A phenylalanine near the start of the target chain meets a whole cluster of side chains from one binder helix. The target is a bacterial ROK family protein, and the rest of the site takes in a largely hydrophobic helix face and the edge of a β-strand.

Target sequence: MSFFEVEYNKMANRCANRLSLKDKKDGLAVFAAINVKVERVDPIFEAYCREIAYLIYNVQAVIDMTRVVIGGGISAQEIVVQEIERQYQIILDALG

The starting design is a 93-residue minibinder: SPLPSVVMDERIRRRFLRLVRRLKRQGDMRQIKLLVQFLNQALERNGFGEEYRLDVEDIEDLDEVVEAAEEIIEFSRKNGVKLSMKINLFGSQ

The predicted pose of the binder on its target:
Amino acid sequence: MSFFEVEYNKMANRCANRLSLKDKKDGLAVFAAINVKVERVDPIFEAYCREIAYLIYNVQAVIDMTRVVIGGGISAQEIVVQEIERQYQIILDALG
Amino acid sequence: SPLPSVVMDERIRRRFLRLVRRLKRQGDMRQIKLLVQFLNQALERNGFGEEYRLDVEDIEDLDEVVEAAEEIIEFSRKNGVKLSMKINLFGSQ
């Protein structure tokens, strides 16, 4: 299991626990709450997206890549890409 | 000209060393593990064998991370493969 999957699973588990879900593996229920910005899960999701955005920032500073592609099954959740982009812009504004 | 290629490789190498040393100084092990995962996926995409893969859970010497990045950069230069970042957040697809 890749470390990307490990970090996603940690985020999703923490969200599911904060939502008191009976099925802790119910990713659709987790993302339903994320999409409406439920207060007890939104900071968990944002922190995960911030770490991914920070990775992109660090690698971009080294390699000068032409693009970044977010893949995998959760990329079907549009809010994941949107939040990573939002966090990336916050990092750029703070660090330049 | 081979001289411009050598200069570009060394510039990227120095930037990567600076990044790794900064992350180590900050104690940011999560970012280091994320970086290693990106490198392992880049190695796989560029046809490097499994003997080049770093162990994400046993990263005590960041020089191994730097050496892996240098191998990817050198392989990309020799084979004309452009580097792009693809982050596969979920491995089942």

Each candidate is a mutation of the best design so far, the incumbent. Every structure and every verdict on binding here is computed, not measured.

## Candidate 1: R15L

What happens to predicted affinity with R15L, in the binder's first helix?

Result: Predicted affinity falls sharply. Binder R15 rests against target V62, and with leucine there is no reliable model of the complex. A hydrophobic neighbour would seem to suit leucine, so arginine's reach or polar tip may be what matters.

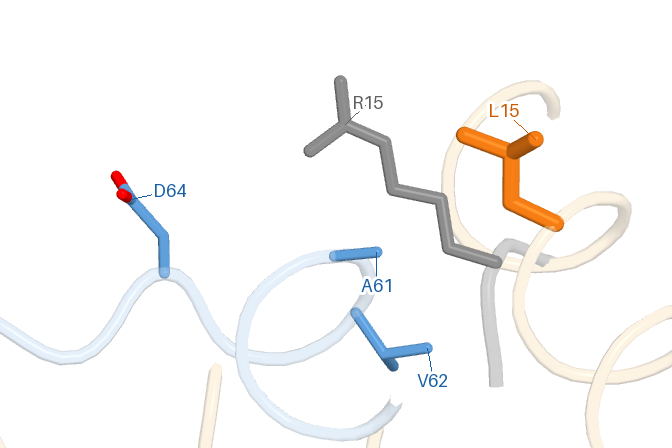
R15L near target A61, V62 and D64, with the old side chain gray, the new one orange and target residues blue. Throughout, dashed lines are the polar contacts of just the one model drawn; the discussion ignores those that don't recur across predictions.

## Candidate 2: R30S

How would R30S, in the second helix, change the interaction with the target?

Result: It is predicted to weaken it greatly. Binder R30 lies against target F3 and E51 and forms a salt bridge with E7. Serine has neither the length nor the charge for this, which may be why the binder no longer docks convincingly.

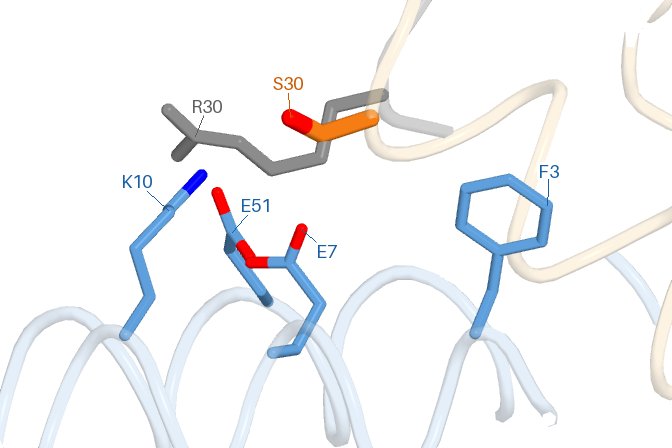
R30S with target F3, E7, K10 and E51.

## Candidate 3: Q37F

How would Q37F change the binder's engagement with the target?

Result: Modelled engagement is much weaker. From the second helix, binder Q37 touches target S2, F3 and F4 and hydrogen-bonds to the F3 backbone. Phenylalanine cannot make that bond and may be too bulky here. The binder's placement becomes uncertain.

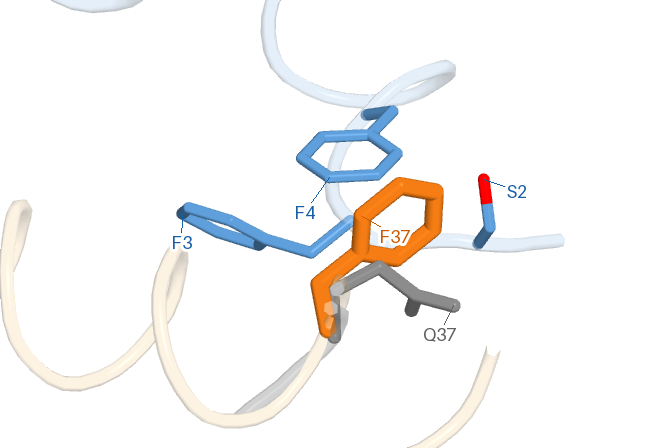
Q37F laid onto the incumbent's pose, beside target S2, F3 and F4.

## Candidate 4: L19S

What does L19S do to predicted affinity?

Result: Predicted affinity drops steeply. Binder L19, in the first helix, covers target N58 and V62. A small, polar serine probably leaves that patch poorly buried, and no dependable binding mode emerges.

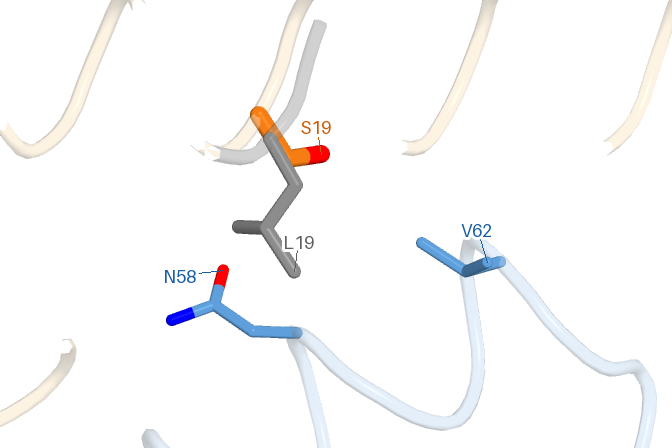
L19S overlaid on the incumbent's pose, with target N58 and V62.

## Candidate 5: K86L

How would K86L, in the binder's strand, affect the interaction?

Result: It is predicted to strengthen it greatly, and K86L is carried forward. Both side chains lean on target V69, but leucine offers that valine a fully nonpolar partner, a plausible advantage.

Elsewhere, binder V6 gains contact with target I63 and M65, and binder R15 gains a hydrogen bond to the backbone of target V62. Binder R30 eases away from target E7 and the like-charged K10, while binder L35 leaves target L55. The benefit may partly reflect this wider resettling.

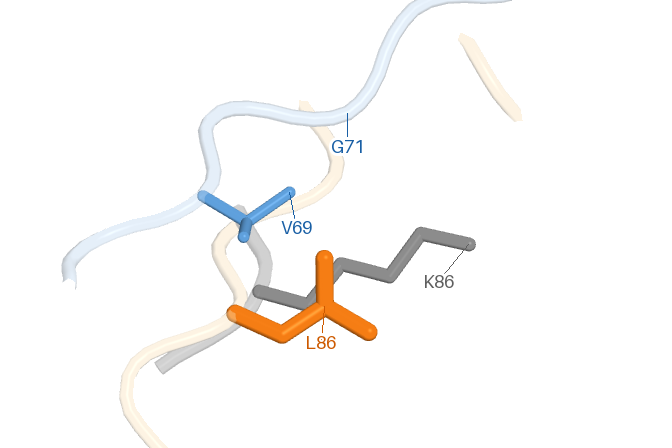
K86L next to target V69 and G71.

## Candidate 6: Q26E

How does engagement respond to Q26E, in the first helix?

Result: Computed engagement is far weaker than the new incumbent's. Either residue only grazes target Y54, so local contacts do not explain it. Despite some gains elsewhere, the newly acquired contacts of binder V6 disappear, as does the bond from binder R15 to target V62.

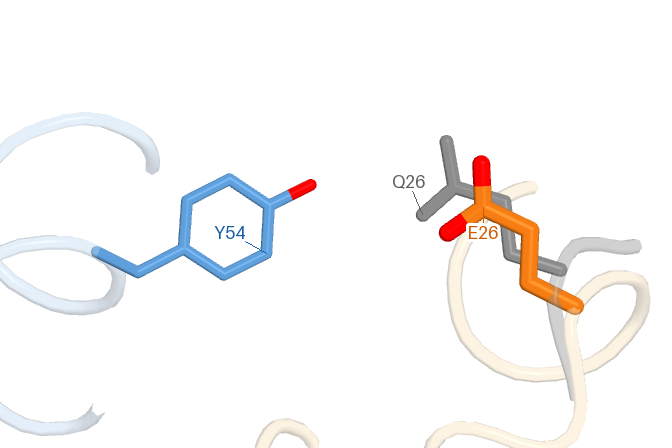
Q26E beside target Y54.

## Candidate 7: Q37E

Where does Q37E take predicted affinity?

Result: Predicted affinity holds about steady, and the incumbent stays. Glutamate preserves glutamine's contacts with target S2, F3 and F4, including the hydrogen bond to the F3 backbone. Set beside Q37F, this suggests that shape and hydrogen bonding count for more here than charge.

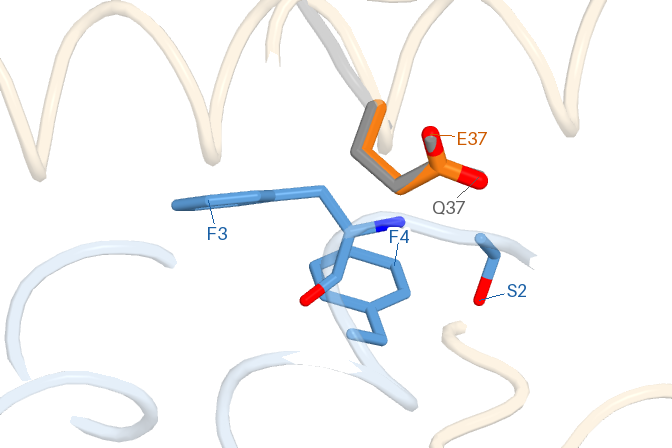
Q37E against target S2, F3 and F4.

## Candidate 8: I87M

How would I87M, in the strand, alter the interaction?

Result: It is expected to weaken it considerably. Methionine keeps isoleucine's packing against target F4 and I56 and its backbone bonds to V69 and G71, and even adds I52 and I70. The contacts do not account for the loss. Perhaps the β-branched isoleucine holds the strand in shape better than a flexible methionine.

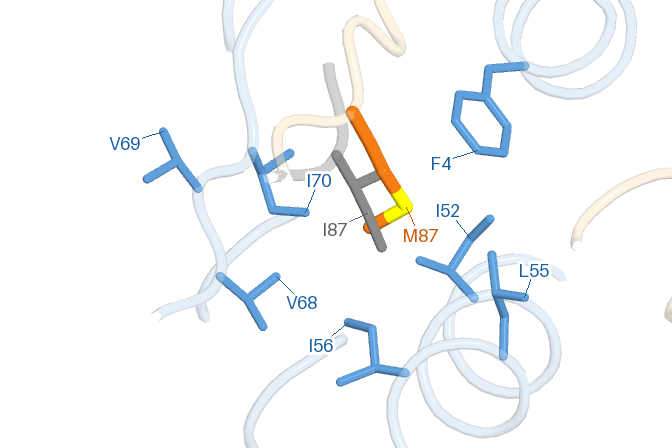
I87M among target F4, I52, I56, V69 and I70.

## Candidate 9: N88Y

What would N88Y, also in the strand, do to engagement?

Result: It weakens predicted engagement markedly. Binder N88 only brushes target F4, G71 and G72, whereas tyrosine presses on G71. Meanwhile binder V6 loses target I63 and M65, and binder R15 loses its bond to target V62. Accommodating the ring may shift the binder.

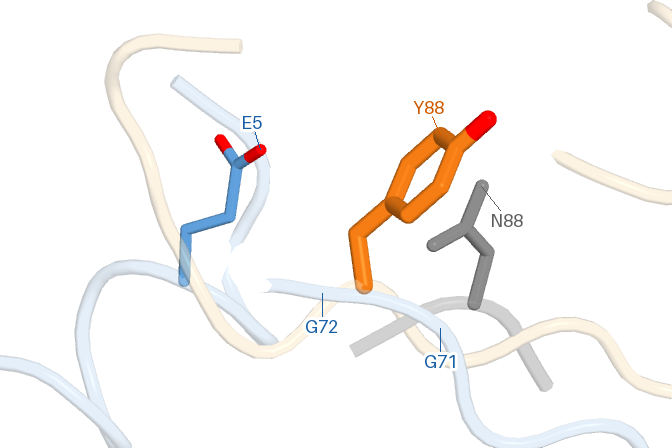
N88Y near target E5, G71 and G72.

## Candidate 10: F38D

How does predicted affinity change with F38D?

Result: Predicted affinity falls a long way. Binder F38, in the second helix, sits on target V59, and the aspartate variant yields no trustworthy complex. Burying a charge against a hydrophobic surface is costly, and losing the ring likely adds to the damage.

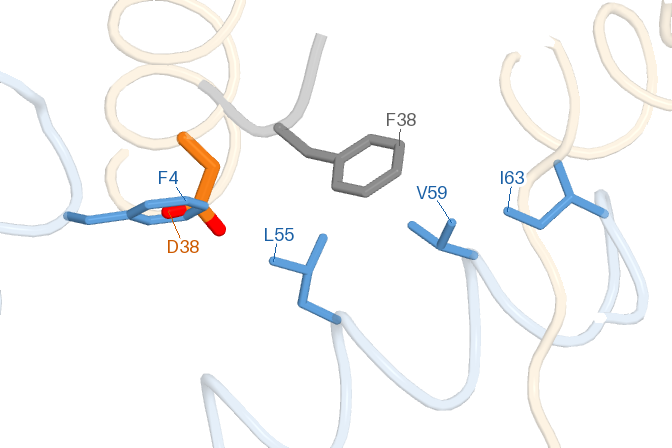
F38D placed on the incumbent's pose, with target F4, L55, V59 and I63.

## Candidate 11: M85F

How would M85F, just before the strand, change the interaction?

Result: It would weaken it substantially, according to the prediction. Binder M85 nestles among target I56, V59, I63, M65 and V68, and its backbone pairs with V69. Phenylalanine retains only I63 and M65 and loses the backbone bond. A rigid ring apparently cannot follow methionine into this pocket.

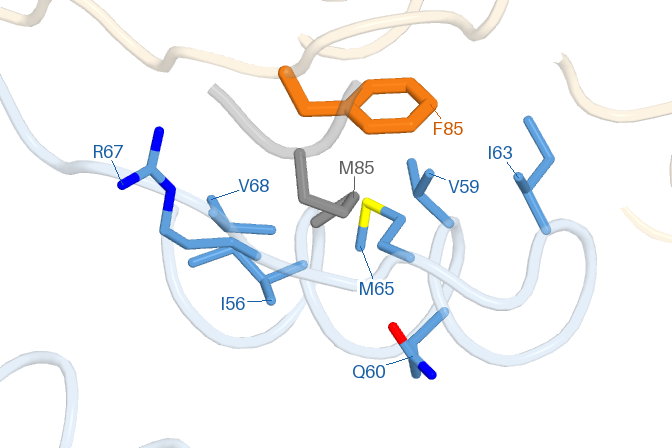
M85F amid target I56, V59, I63, M65 and V68.

## Candidate 12: L34V

How would L34V, in the second helix, affect engagement?

Result: Predicted engagement weakens severely. Binder L34 spans two target helices, touching F3 and F4 on one and E51 and L55 on the other. With valine, the binder finds no clear position. The shorter side chain probably cannot bridge the gap, and valine is also less at home in a helix.

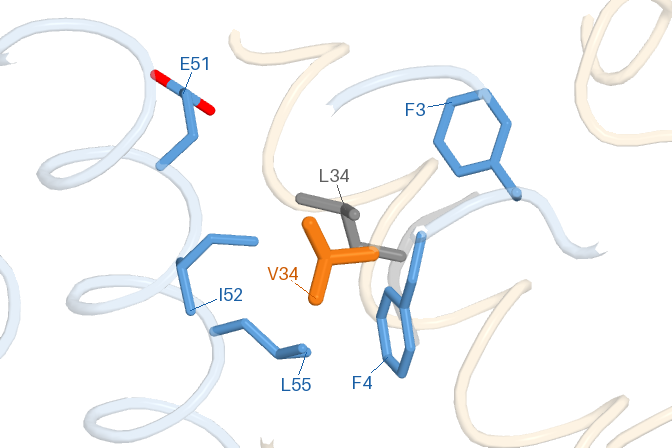
L34V superimposed on the incumbent's pose, with target F3, F4, E51 and L55.

## Candidate 13: F38W

What happens to predicted affinity with F38W?

Result: Predicted affinity is about the same, so the incumbent keeps F38. Tryptophan maintains the contact with target V59 and extends to I63. Together with F38D, this suggests that the position needs a hydrophobic side chain but gains little from a larger ring.

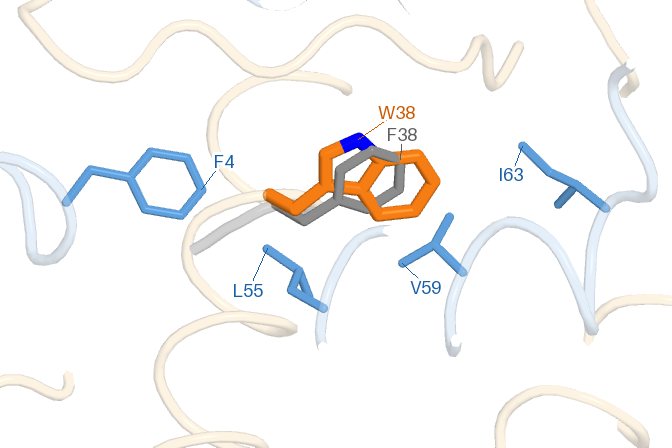
F38W facing target F4, L55, V59 and I63.

## Candidate 14: L23F

What would L23F, in the first helix, do to the interaction?

Result: The modelled interaction becomes far weaker. Binder L23 makes only glancing contact with target Y54 and N58, yet phenylalanine leaves the docking unresolved. Such light contacts explain little, though the ring might crowd the interface or the binder's own helices.

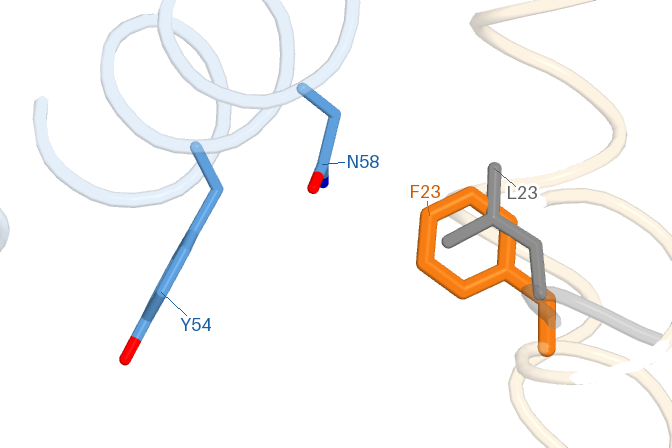
L23F close to target Y54 and N58.

## Candidate 15: L83Q

How would L83Q, in the loop leading to the strand, change engagement?

Result: It greatly weakens computed engagement. Binder L83 lies against target I63. Glutamine gives up that contact, while new backbone bonds join it to target T66 and join binder M85 to target R67. These seem a poor trade for hydrophobic packing.

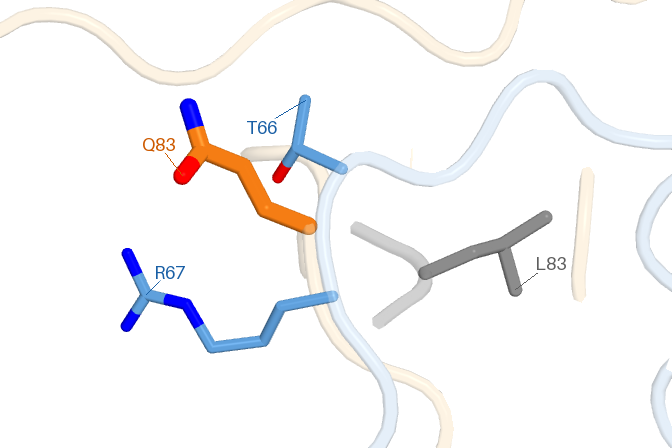
L83Q near target T66 and R67, with the old binder laid onto the new pose.

## Candidate 16: R15Y

What does R15Y mean for predicted affinity?

Result: Predicted affinity drops sharply. In the incumbent, binder R15 hydrogen-bonds to the backbone of target A61 and V62. Tyrosine touches both but bonds to the N58 backbone instead, and binder L19 loses target V62. Since leucine also fares badly, arginine's ability to donate hydrogen bonds near the end of this target helix looks important.

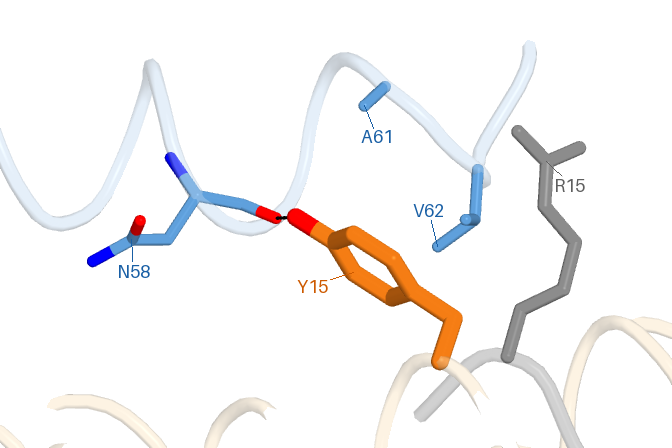
R15Y with target N58, A61 and V62.

## Candidate 17: F90S

How would F90S, in the loop after the strand, change the interaction?

Result: It is predicted to strengthen it, and F90S joins K86L in the incumbent. Binder F90 contacts target Y8, G72, A76 and V80, while serine merely skims E5 and the stretch from G71 to I74. However, binder L89 now reaches target I74, and binder R30 settles against target F3 and E7. Removing the ring may let other side chains seat better.

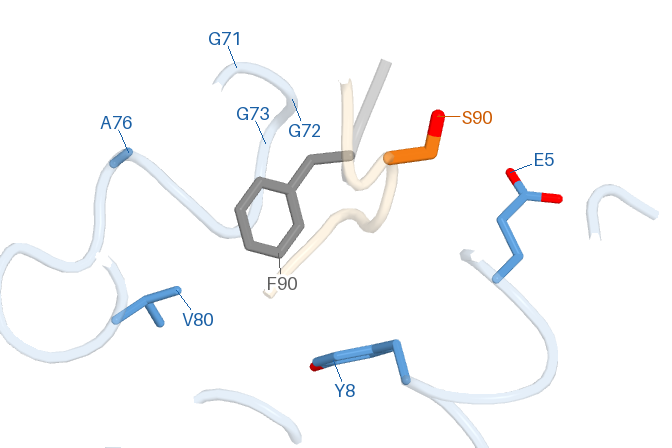
F90S among target E5, Y8, G72, A76 and V80.

## Candidate 18: R30K

How does R30K affect engagement?

Result: Predicted engagement is much weaker. Lysine keeps arginine's contacts with target F3, E7 and E51, salt bridge included, so these offer no explanation. Farther off, amid some gains, binder L3 loses target V69 and binder V6 loses target I63 and M65. Positive charge alone does not seem to be enough.

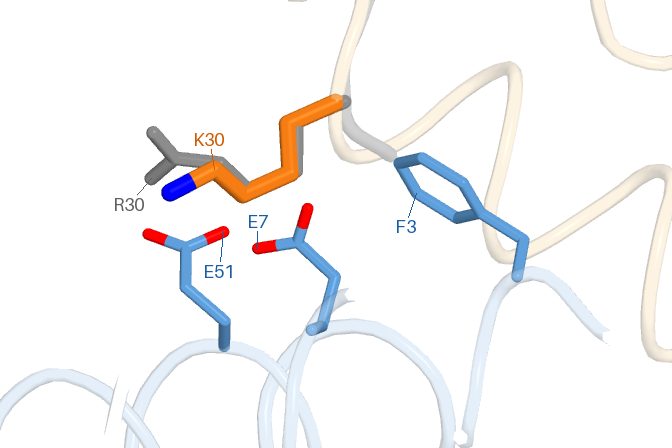
R30K beside target F3, E7 and E51.

## Candidate 19: I12A

How does predicted affinity respond to I12A, in the first helix?

Result: Predicted affinity falls steeply. Binder I12 sits at the fringe of target V62 and I63, and alanine makes no consistent contact. That is little to lose for so large an effect, so isoleucine may also support the binder's own packing.

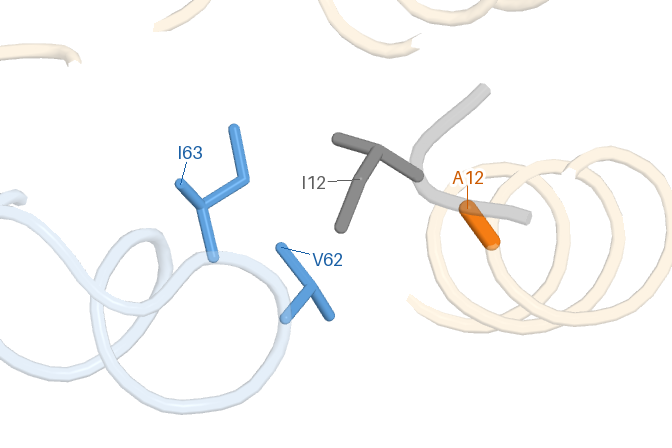
I12A near target V62 and I63.

## What the target wants

The best design is K86L+F90S, with a confidently modelled interface and far stronger predicted binding than the start.

Its sequence: SPLPSVVMDERIRRRFLRLVRRLKRQGDMRQIKLLVQFLNQALERNGFGEEYRLDVEDIEDLDEVVEAAEEIIEFSRKNGVKLSMLINLSGSQ

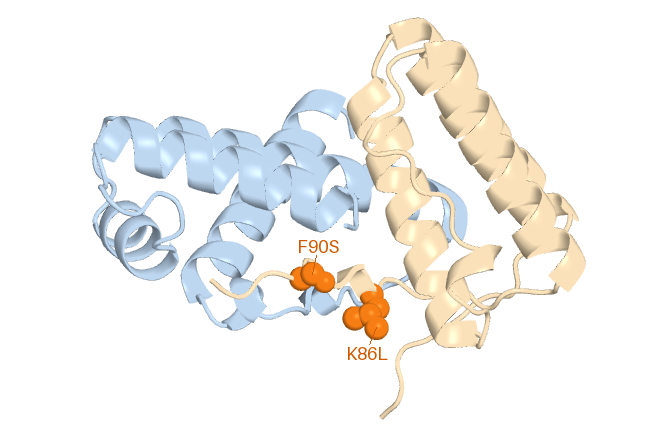
The whole final complex, with the target pale blue, the binder pale orange and the K86L+F90S side chains as orange spheres.

The predictions favor a binder that pairs its backbone with target V69 and G71 and lines that segment with well-fitted hydrophobic side chains. On the binder, that means leucine at 83, flexible methionine at 85, leucine over lysine at 86 and branched isoleucine at 87. Beside the target's run of glycines, the small polar N88 and S90 are preferred to aromatic rings.

In the binder's second helix, the models favor R30 for target E7, and L34 to bridge target F3, F4 and L55. Binder position 37 takes a hydrogen-bonding glutamine or glutamate, and 38 takes phenylalanine or tryptophan over target V59. In the first helix, they favor R15 for the target backbone at A61 and V62, with L19 packed alongside.

The changes to avoid are polar residues at the hydrophobic contacts, shorter side chains at binder positions 12, 30 and 34, rings at 15, 23, 37 and 85, and glutamate at 26. In these predictions, neither a conservative swap nor a lightly touching position is automatically safe, and added contacts need not make a better design.